A nanobody against a Bacillota thioredoxin-like protein

The target was a thioredoxin-like fold domain-containing protein from Bacillota, and the binder was a nanobody.

Target sequence: MKNIKVIYLESETCGVCHALQPRVEEVTEQEGIALEVINVTQHPEVASQYQVLTVPVAIVFVGEREFARQGRFIDMELFEKQLQQAKEFVQMEDYPS

Starting nanobody, numbered sequentially along its chain: EVQLVESGGRLVRTGGSLRLSCAASGRTSSIIDMGWFRQAPGKEREVVAAIVISEGETWHADFVKGRFTISRDNAKNTVYLQMNSLKPEDTAVYYCAATEQDPDTGLQTSYWGQGTQVTVSS

Structure prediction before any mutation:
Amino acid sequence: MKNIKVIYLESETCGVCHALQPRVEEVTEQEGIALEVINVTQHPEVASQYQVLTVPVAIVFVGEREFARQGRFIDMELFEKQLQQAKEFVQMEDYPS
Amino acid sequence: EVQLVESGGRLVRTGGSLRLSCAASGRTSSIIDMGWFRQAPGKEREVVAAIVISEGETWHADFVKGRFTISRDNAKNTVYLQMNSLKPEDTAVYYCAATEQDPDTGLQTSYWGQGTQVTVSS
Repeated sequence: MKNIKVIYLESETCGVCHALQPRVEEVTEQEGIALEVINVTQHPEVASQYQVLTVPVAIVFVGEREFARQGRFIDMELFEKQLQQAKEFVQMEDYPS
Repeated sequence: EVQLVESGGRLVRTGGSLRLSCAASGRTSSIIDMGWFRQAPGKEREVVAAIVISEGETWHADFVKGRFTISRDNAKNTVYLQMNSLKPEDTAVYYCAATEQDPDTGLQTSYWGQGTQVTVSS
């Protein structure tokens, strides 16, 4: 999907992250949106960059800009809506410069 | 609203120990996590440690693992950062942070304290 990606922050010891990750992968695949899964234990600079205290966090980007995020208690129905809203936003941005 | 008050920052020697505390007040029922960021002069703010309030699960950055320990006292809505084996590179302003998450929408709001200075001398 043009300019839309999801960053999913997790850690090796986060059971909730691992339990939820397959669903996040499924939803992003269904929406045709790129997903990057980042281990914050291995890459603490990423957690700092996005000012993330605890995982999981799912951040939706449009280009370089954060469009939306949820953390810890991620509502998957809302997550799907956020992805759809990002797609609608990109379509509008593509027409007007 | 939520107010966060840090305390405990001071000058200590290399190899020393220090305990920071952060007390949360106000409408704290929707806070899902609390933790610590730090910012050294000329550097970007970096996450140090965090704790999930409802479950007590903790996370520590690799650069402090084994030296710093986050803990909490839920009765007082207070988190602590125990800092051992301090090094000069730990010198920074330490900020307490908390995340509120709306239970209906999932949207997050971040709260920050004023910061407390930790200085580690050689």

The site comprised target loop residues Q51 to T54, R72 and F73, the strand from A68 to G71, and helical residues A47, S48, L78 and Q82. The nanobody met it with its framework and its three binding loops, CDR1 to CDR3. All structures and binding effects here came from computation, not measurement.

The first design carried D33V in CDR1, where the aspartate lay against target L53 and T54 and hydrogen-bonded to T54. Put simply, the mutation was predicted to make the binder stick less tightly. No reliable pose emerged, perhaps because a valine side chain cannot form hydrogen bonds.

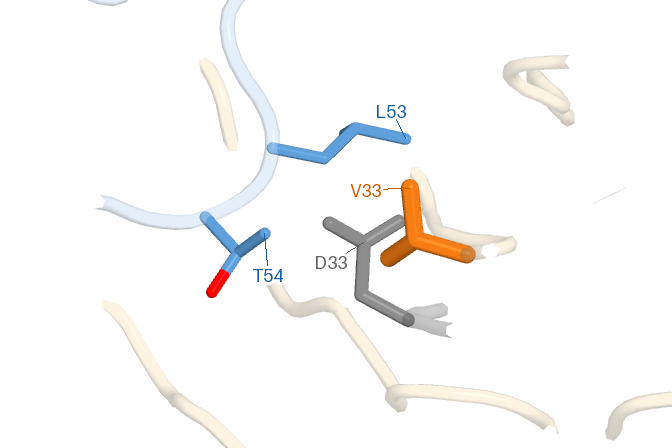
D33V beside target L53 and T54, with the old side chain gray, the new one orange and target residues blue. Throughout, dashed lines are the polar contacts of just the one model drawn; a bond that most other predictions lack is treated as absent in the text.

L107Q+S110T changed CDR3, where L107 grazed target Q82 and S110 had no steady partner. The variant's predicted engagement intensified, making it the best design so far. Q107 brushed target R69 and T110 brushed target Q51, contacts too faint to explain the gain or credit either mutation.

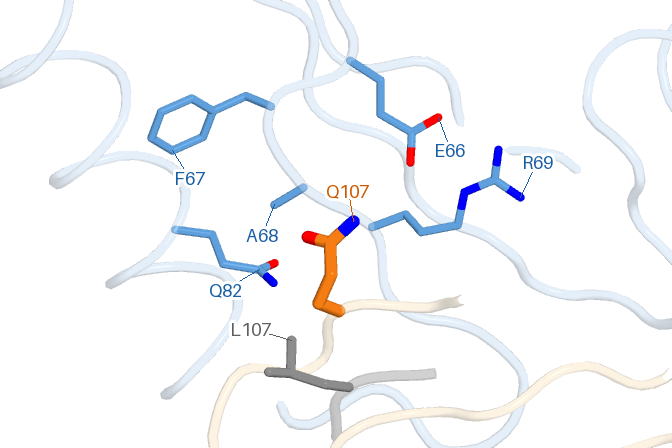
L107Q with target E66 to R69 and Q82.

On that background, A50G removed a CDR2 methyl group that rested on target L53. This seemed to leave computed affinity higher, and it was carried forward. G50 only skimmed target L53 and T54. Binder V47 and W59 gained packing on target A47 and V40, respectively, while binder V52 left target F73, so the benefit may have come from the interface resettling.

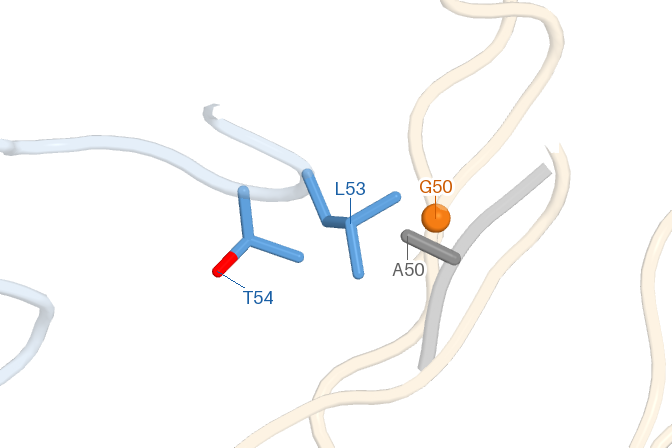
A50G with target L53 and T54.

G50A+P103R+Q108M restored that methyl and altered CDR3, where P103 had no lasting contact and Q108 packed and hydrogen-bonded with target R69. In short, the modelled binder stuck less tightly than the best design so far. A50 met target L53 again, R103 found no partner, and M108 lay along target R69 to G71. The lost hydrogen bond may have outweighed the added packing.

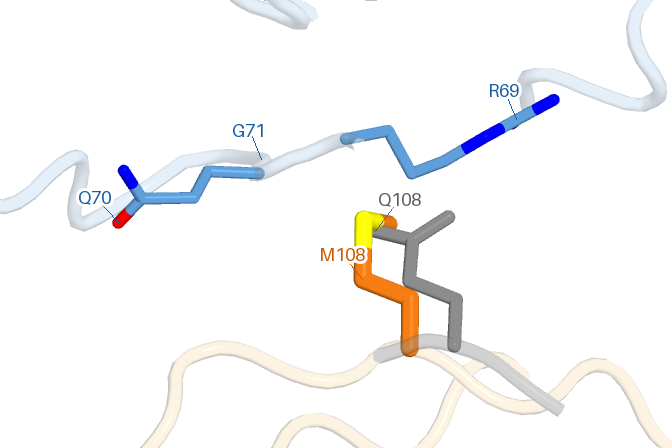
Q108M with target R69, Q70 and G71.

G50A+T99S+D104V paired the same reversal with mutations at CDR3 residues that lightly touched target L53 (T99) and L78 (D104). Predicted engagement strengthened, and this became the best design so far. S99 and V104 kept those light contacts. Binder A50 and A97 packed against target L53, binder I32 against target G71, and binder V52 against target F73, while the contacts gained with G50 disappeared. Better nonpolar packing plausibly helped, though no single mutation could be credited.

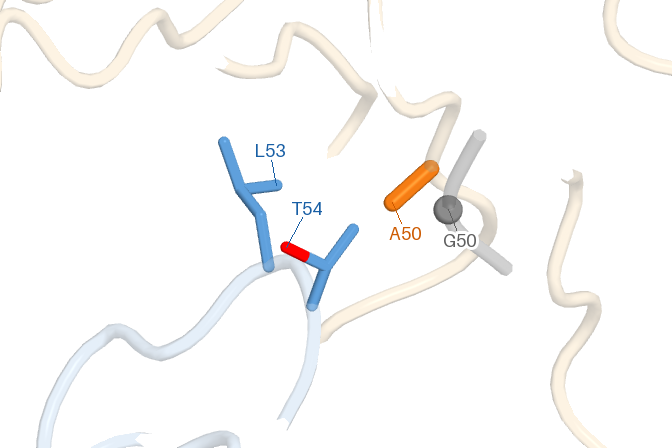
G50A with target L53 and T54.

A50L+V104A enlarged the residue resting on target L53 and trimmed the one grazing target L78. The pair appeared to leave computed affinity far lower. The binder could not be placed with confidence. Leucine may have crowded L53 where glycine and alanine had fitted, although V104A could have contributed.

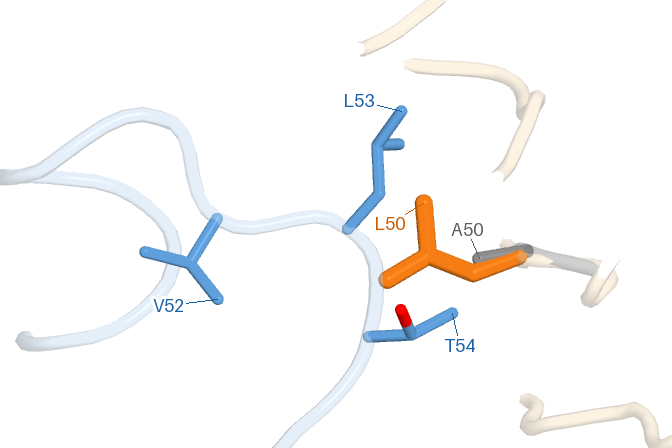
A50L laid onto the earlier design's pose, with target V52, L53 and T54.

V52D put a charge on a CDR2 position nestled against target T54, R72 and F73. Simply put, the binder was predicted to hold far less tightly. D52 formed a salt bridge with target R72, but binder positions 32, 52 and 55 lost their packing on F73, and binder A97 left L53. An added ion pair apparently could not replace the nonpolar cluster.

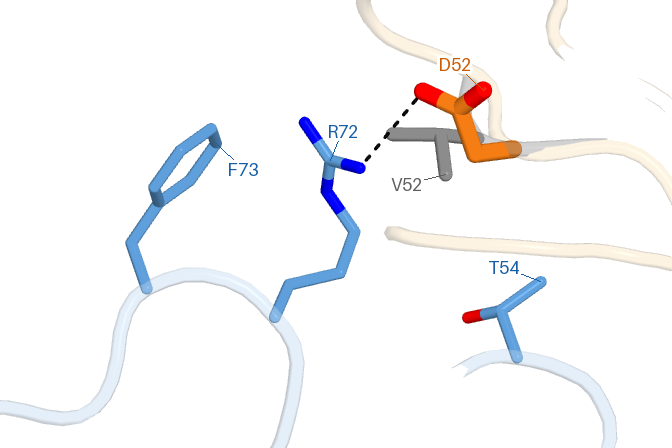
V52D with target T54, R72 and F73.

E55F replaced a CDR2 glutamate that formed a salt bridge with target R72 and leaned on F73. The variant's modelled engagement faded sharply. F55 scarcely reached either residue, and binder I32 and V52 also lost their hold on F73. The glutamate probably both matched the arginine's charge and steadied the neighboring packing.

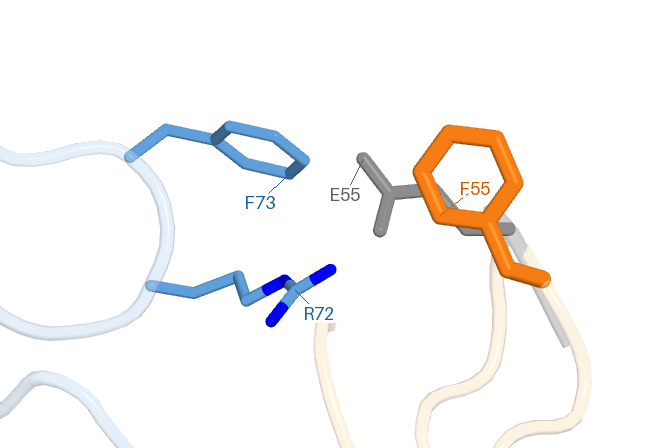
E55F with target R72 and F73.

E55L+Q108F+T110I changed the same glutamate, along with Q108, whose backbone hydrogen-bonded to that of target R69, and T110, which grazed target Q51. Together they seemed to leave predicted affinity lower. F108 packed on R69 and I110 on Q51, but the salt bridge from position 55 and the backbone bonds to R69 were gone. Hydrophobic contact was probably a poor exchange for these polar pairings.

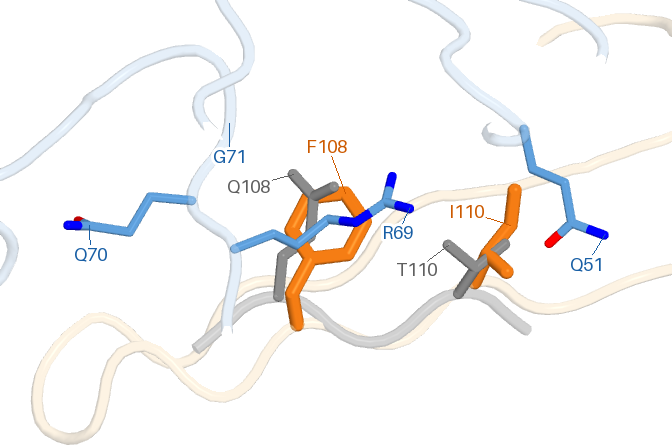
Q108F+T110I with target Q51 and R69 to G71.

G35Y+I51E+E57F altered G35 in CDR1 and I51 in CDR2, which skimmed target L53 and T54 respectively, and E57, another salt-bridge partner of target R72. In plain terms, the binder was expected to stick far less tightly. It adopted a different pose, with Y35 on target V16, F57 grazing target F73 and E51 unengaged. Tyrosine may not have fitted beside L53, and the lost ion pair may have added to the cost.

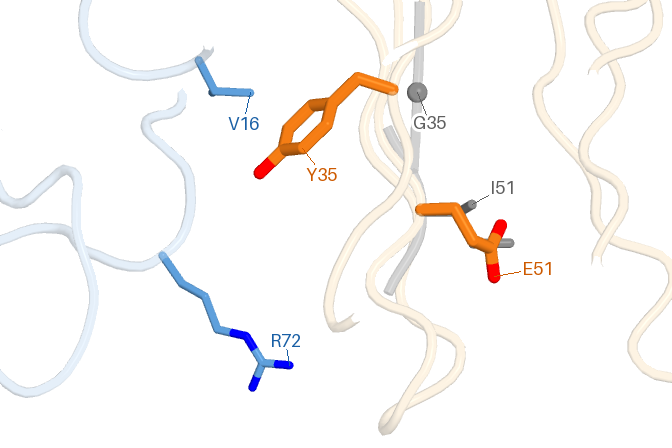
G35Y+I51E with target V16 and R72, the old binder laid onto the new pose.

A97Y enlarged a CDR3 alanine that sat against target L53. The variant's computed engagement weakened. The pose again changed, bringing Y97 to target V16, which suggested that the original arrangement had no room for a ring here.

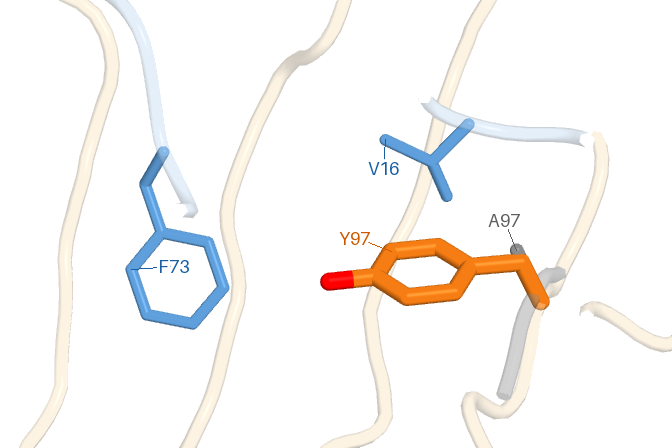
A97Y with target V16 and F73, the old binder laid onto the new pose.

D33F+Q101W+G106Y introduced aromatic residues. D33 had hydrogen-bonded to the side chain and backbone of target T54, Q101 had packed on target Q70 and bonded to the backbone of G71 and F73, and G106 had brushed target R69, Q70, L78 and Q82. Predicted affinity appeared to end up far lower. No dependable pose was found, plausibly because bulk had replaced directed hydrogen bonds.

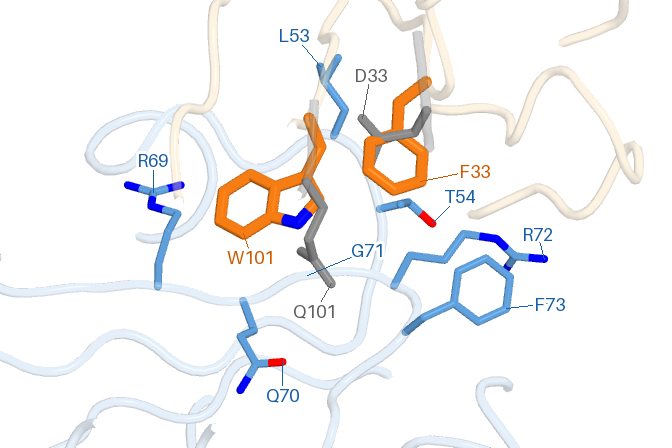
D33F+Q101W with target L53, T54 and R69 to F73.

S54T+S99V+G106Y enlarged small binder residues with only glancing contacts: S54 by target F73, S99 by target L53, and G106 by the strand and helix. Put simply, the modelled binder stuck far less tightly. Its placement was uncertain, so contacts offered no explanation, though these positions may have had little spare room.

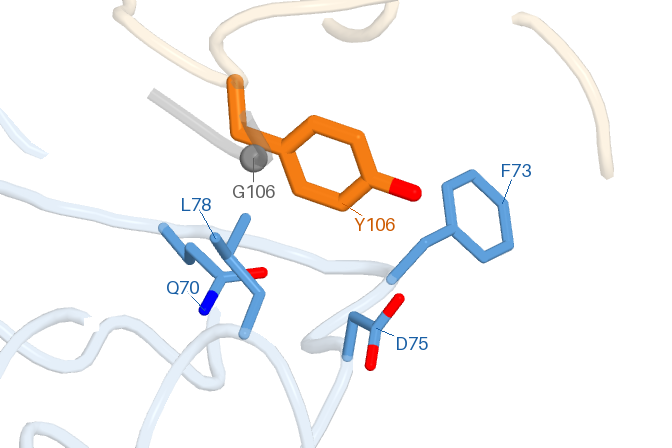
G106Y with target Q70, F73, D75 and L78.

Q101F+P103F+Q108L replaced the CDR3 glutamines lying along target R69 to F73 and a proline that now grazed target L78. The variant's predicted engagement fell steeply. It had no trustworthy pose. Losing the Q101 amide, which bonded to the target backbone, was one plausible cause.

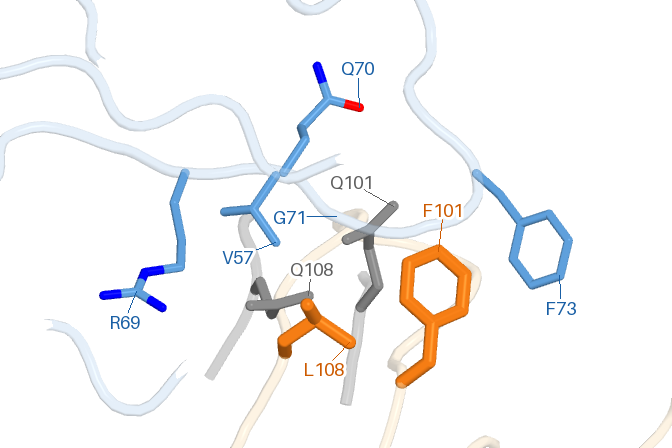
Q101F+Q108L with target V57, R69 to G71 and F73.

I53L+V104D+Q107N changed binder I53, which had no steady contact, V104, which grazed target L78, and Q107, which now packed on target A68 and hydrogen-bonded to the R69 backbone. These seemed to leave computed affinity about where it was, and they were not kept. Positions 53 and 104 remained peripheral, while the shorter N107 bonded to target Q82, perhaps offsetting its lost strand contacts.

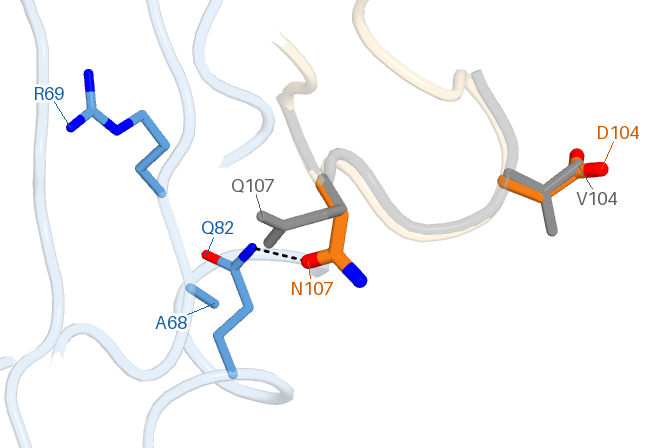
V104D+Q107N with target A68, R69 and Q82.

D33Y+I51Y+Q101M removed the side chains bonded to target T54, G71 and F73 and enlarged I51, which skimmed T54. In short, the binder was predicted to hold far less tightly. No convincing pose remained, again consistent with a need for hydrogen-bonding groups of the right size at positions 33 and 101.

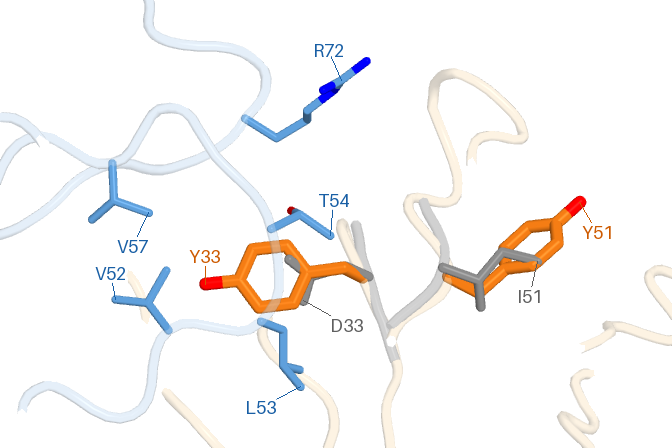
D33Y+I51Y laid onto the earlier design's pose, with target V52 to T54, V57 and R72.

Q107F exchanged the glutamine that contacted target A68 and the R69 backbone. The variant's modelled engagement faded. F107 still lay against A68 but made no hydrogen bond. Together with the tolerated asparagine, this suggested that the position benefited from a polar group.

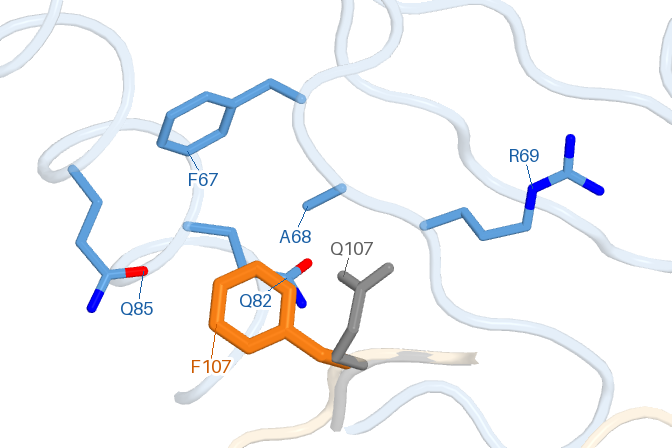
Q107F with target F67 to R69, Q82 and Q85.

I32V+D33N+I51V made conservative changes to I32, packed on target G71 and F73, D33, bonded to target T54, and I51, which grazed T54. They appeared to leave predicted affinity lower. V32 lay on target R72 and F73, V51 lost contact, and binder Q101 no longer packed on target Q70. N33 kept the bond to the T54 side chain but not to its backbone, so a carboxylate may have suited that loop better, although the shortened isoleucines could also have mattered.

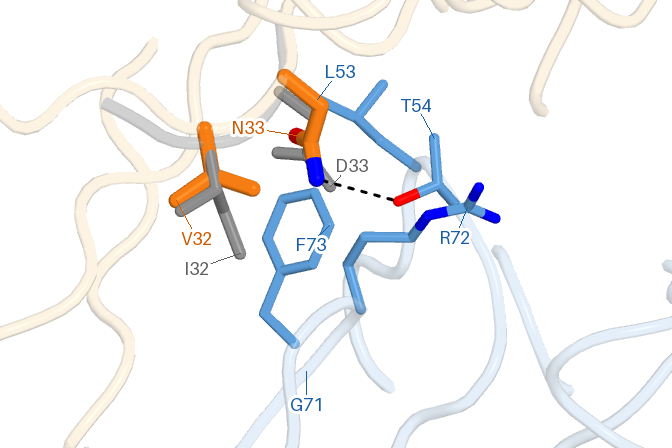
I32V+D33N with target L53, T54 and G71 to F73.

The best design overall was the fifth, which differed from the start by T99S+D104V+L107Q+S110T, with position 50 back at alanine. Its predicted binding was far better than that of the starting nanobody, and its interface was modelled with moderate confidence.

Final sequence: EVQLVESGGRLVRTGGSLRLSCAASGRTSSIIDMGWFRQAPGKEREVVAAIVISEGETWHADFVKGRFTISRDNAKNTVYLQMNSLKPEDTAVYYCAASEQDPVTGQQTTYWGQGTQVTVSS

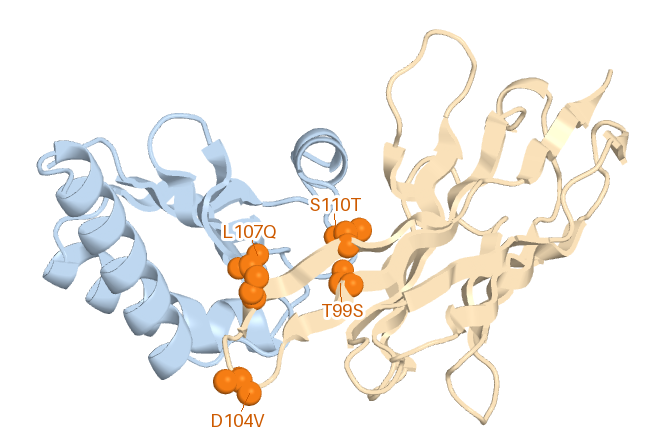
The final complex, with the target pale blue, the binder pale orange and side chains that differ from the start as orange spheres.

The predictions favored a binder that surrounded target L53 with small residues at positions 35, 50 and 97, while framework F37, V47 and W112 met the stretch from target S48 to L53. They favored aspartate at 33 for target T54, nonpolar I32 and V52 against target F73, and glutamates at 55 and 57 for target R72. In CDR3, glutamines at 101, 107 and 108 followed the target backbone from R69 to F73, with asparagine apparently tolerated at 107. Several of these preferences rested on combined mutations. On the computed evidence, the things to avoid were bulk near target L53, a negative charge at binder position 52, and hydrophobic or aromatic replacements for residues that made hydrogen bonds or salt bridges.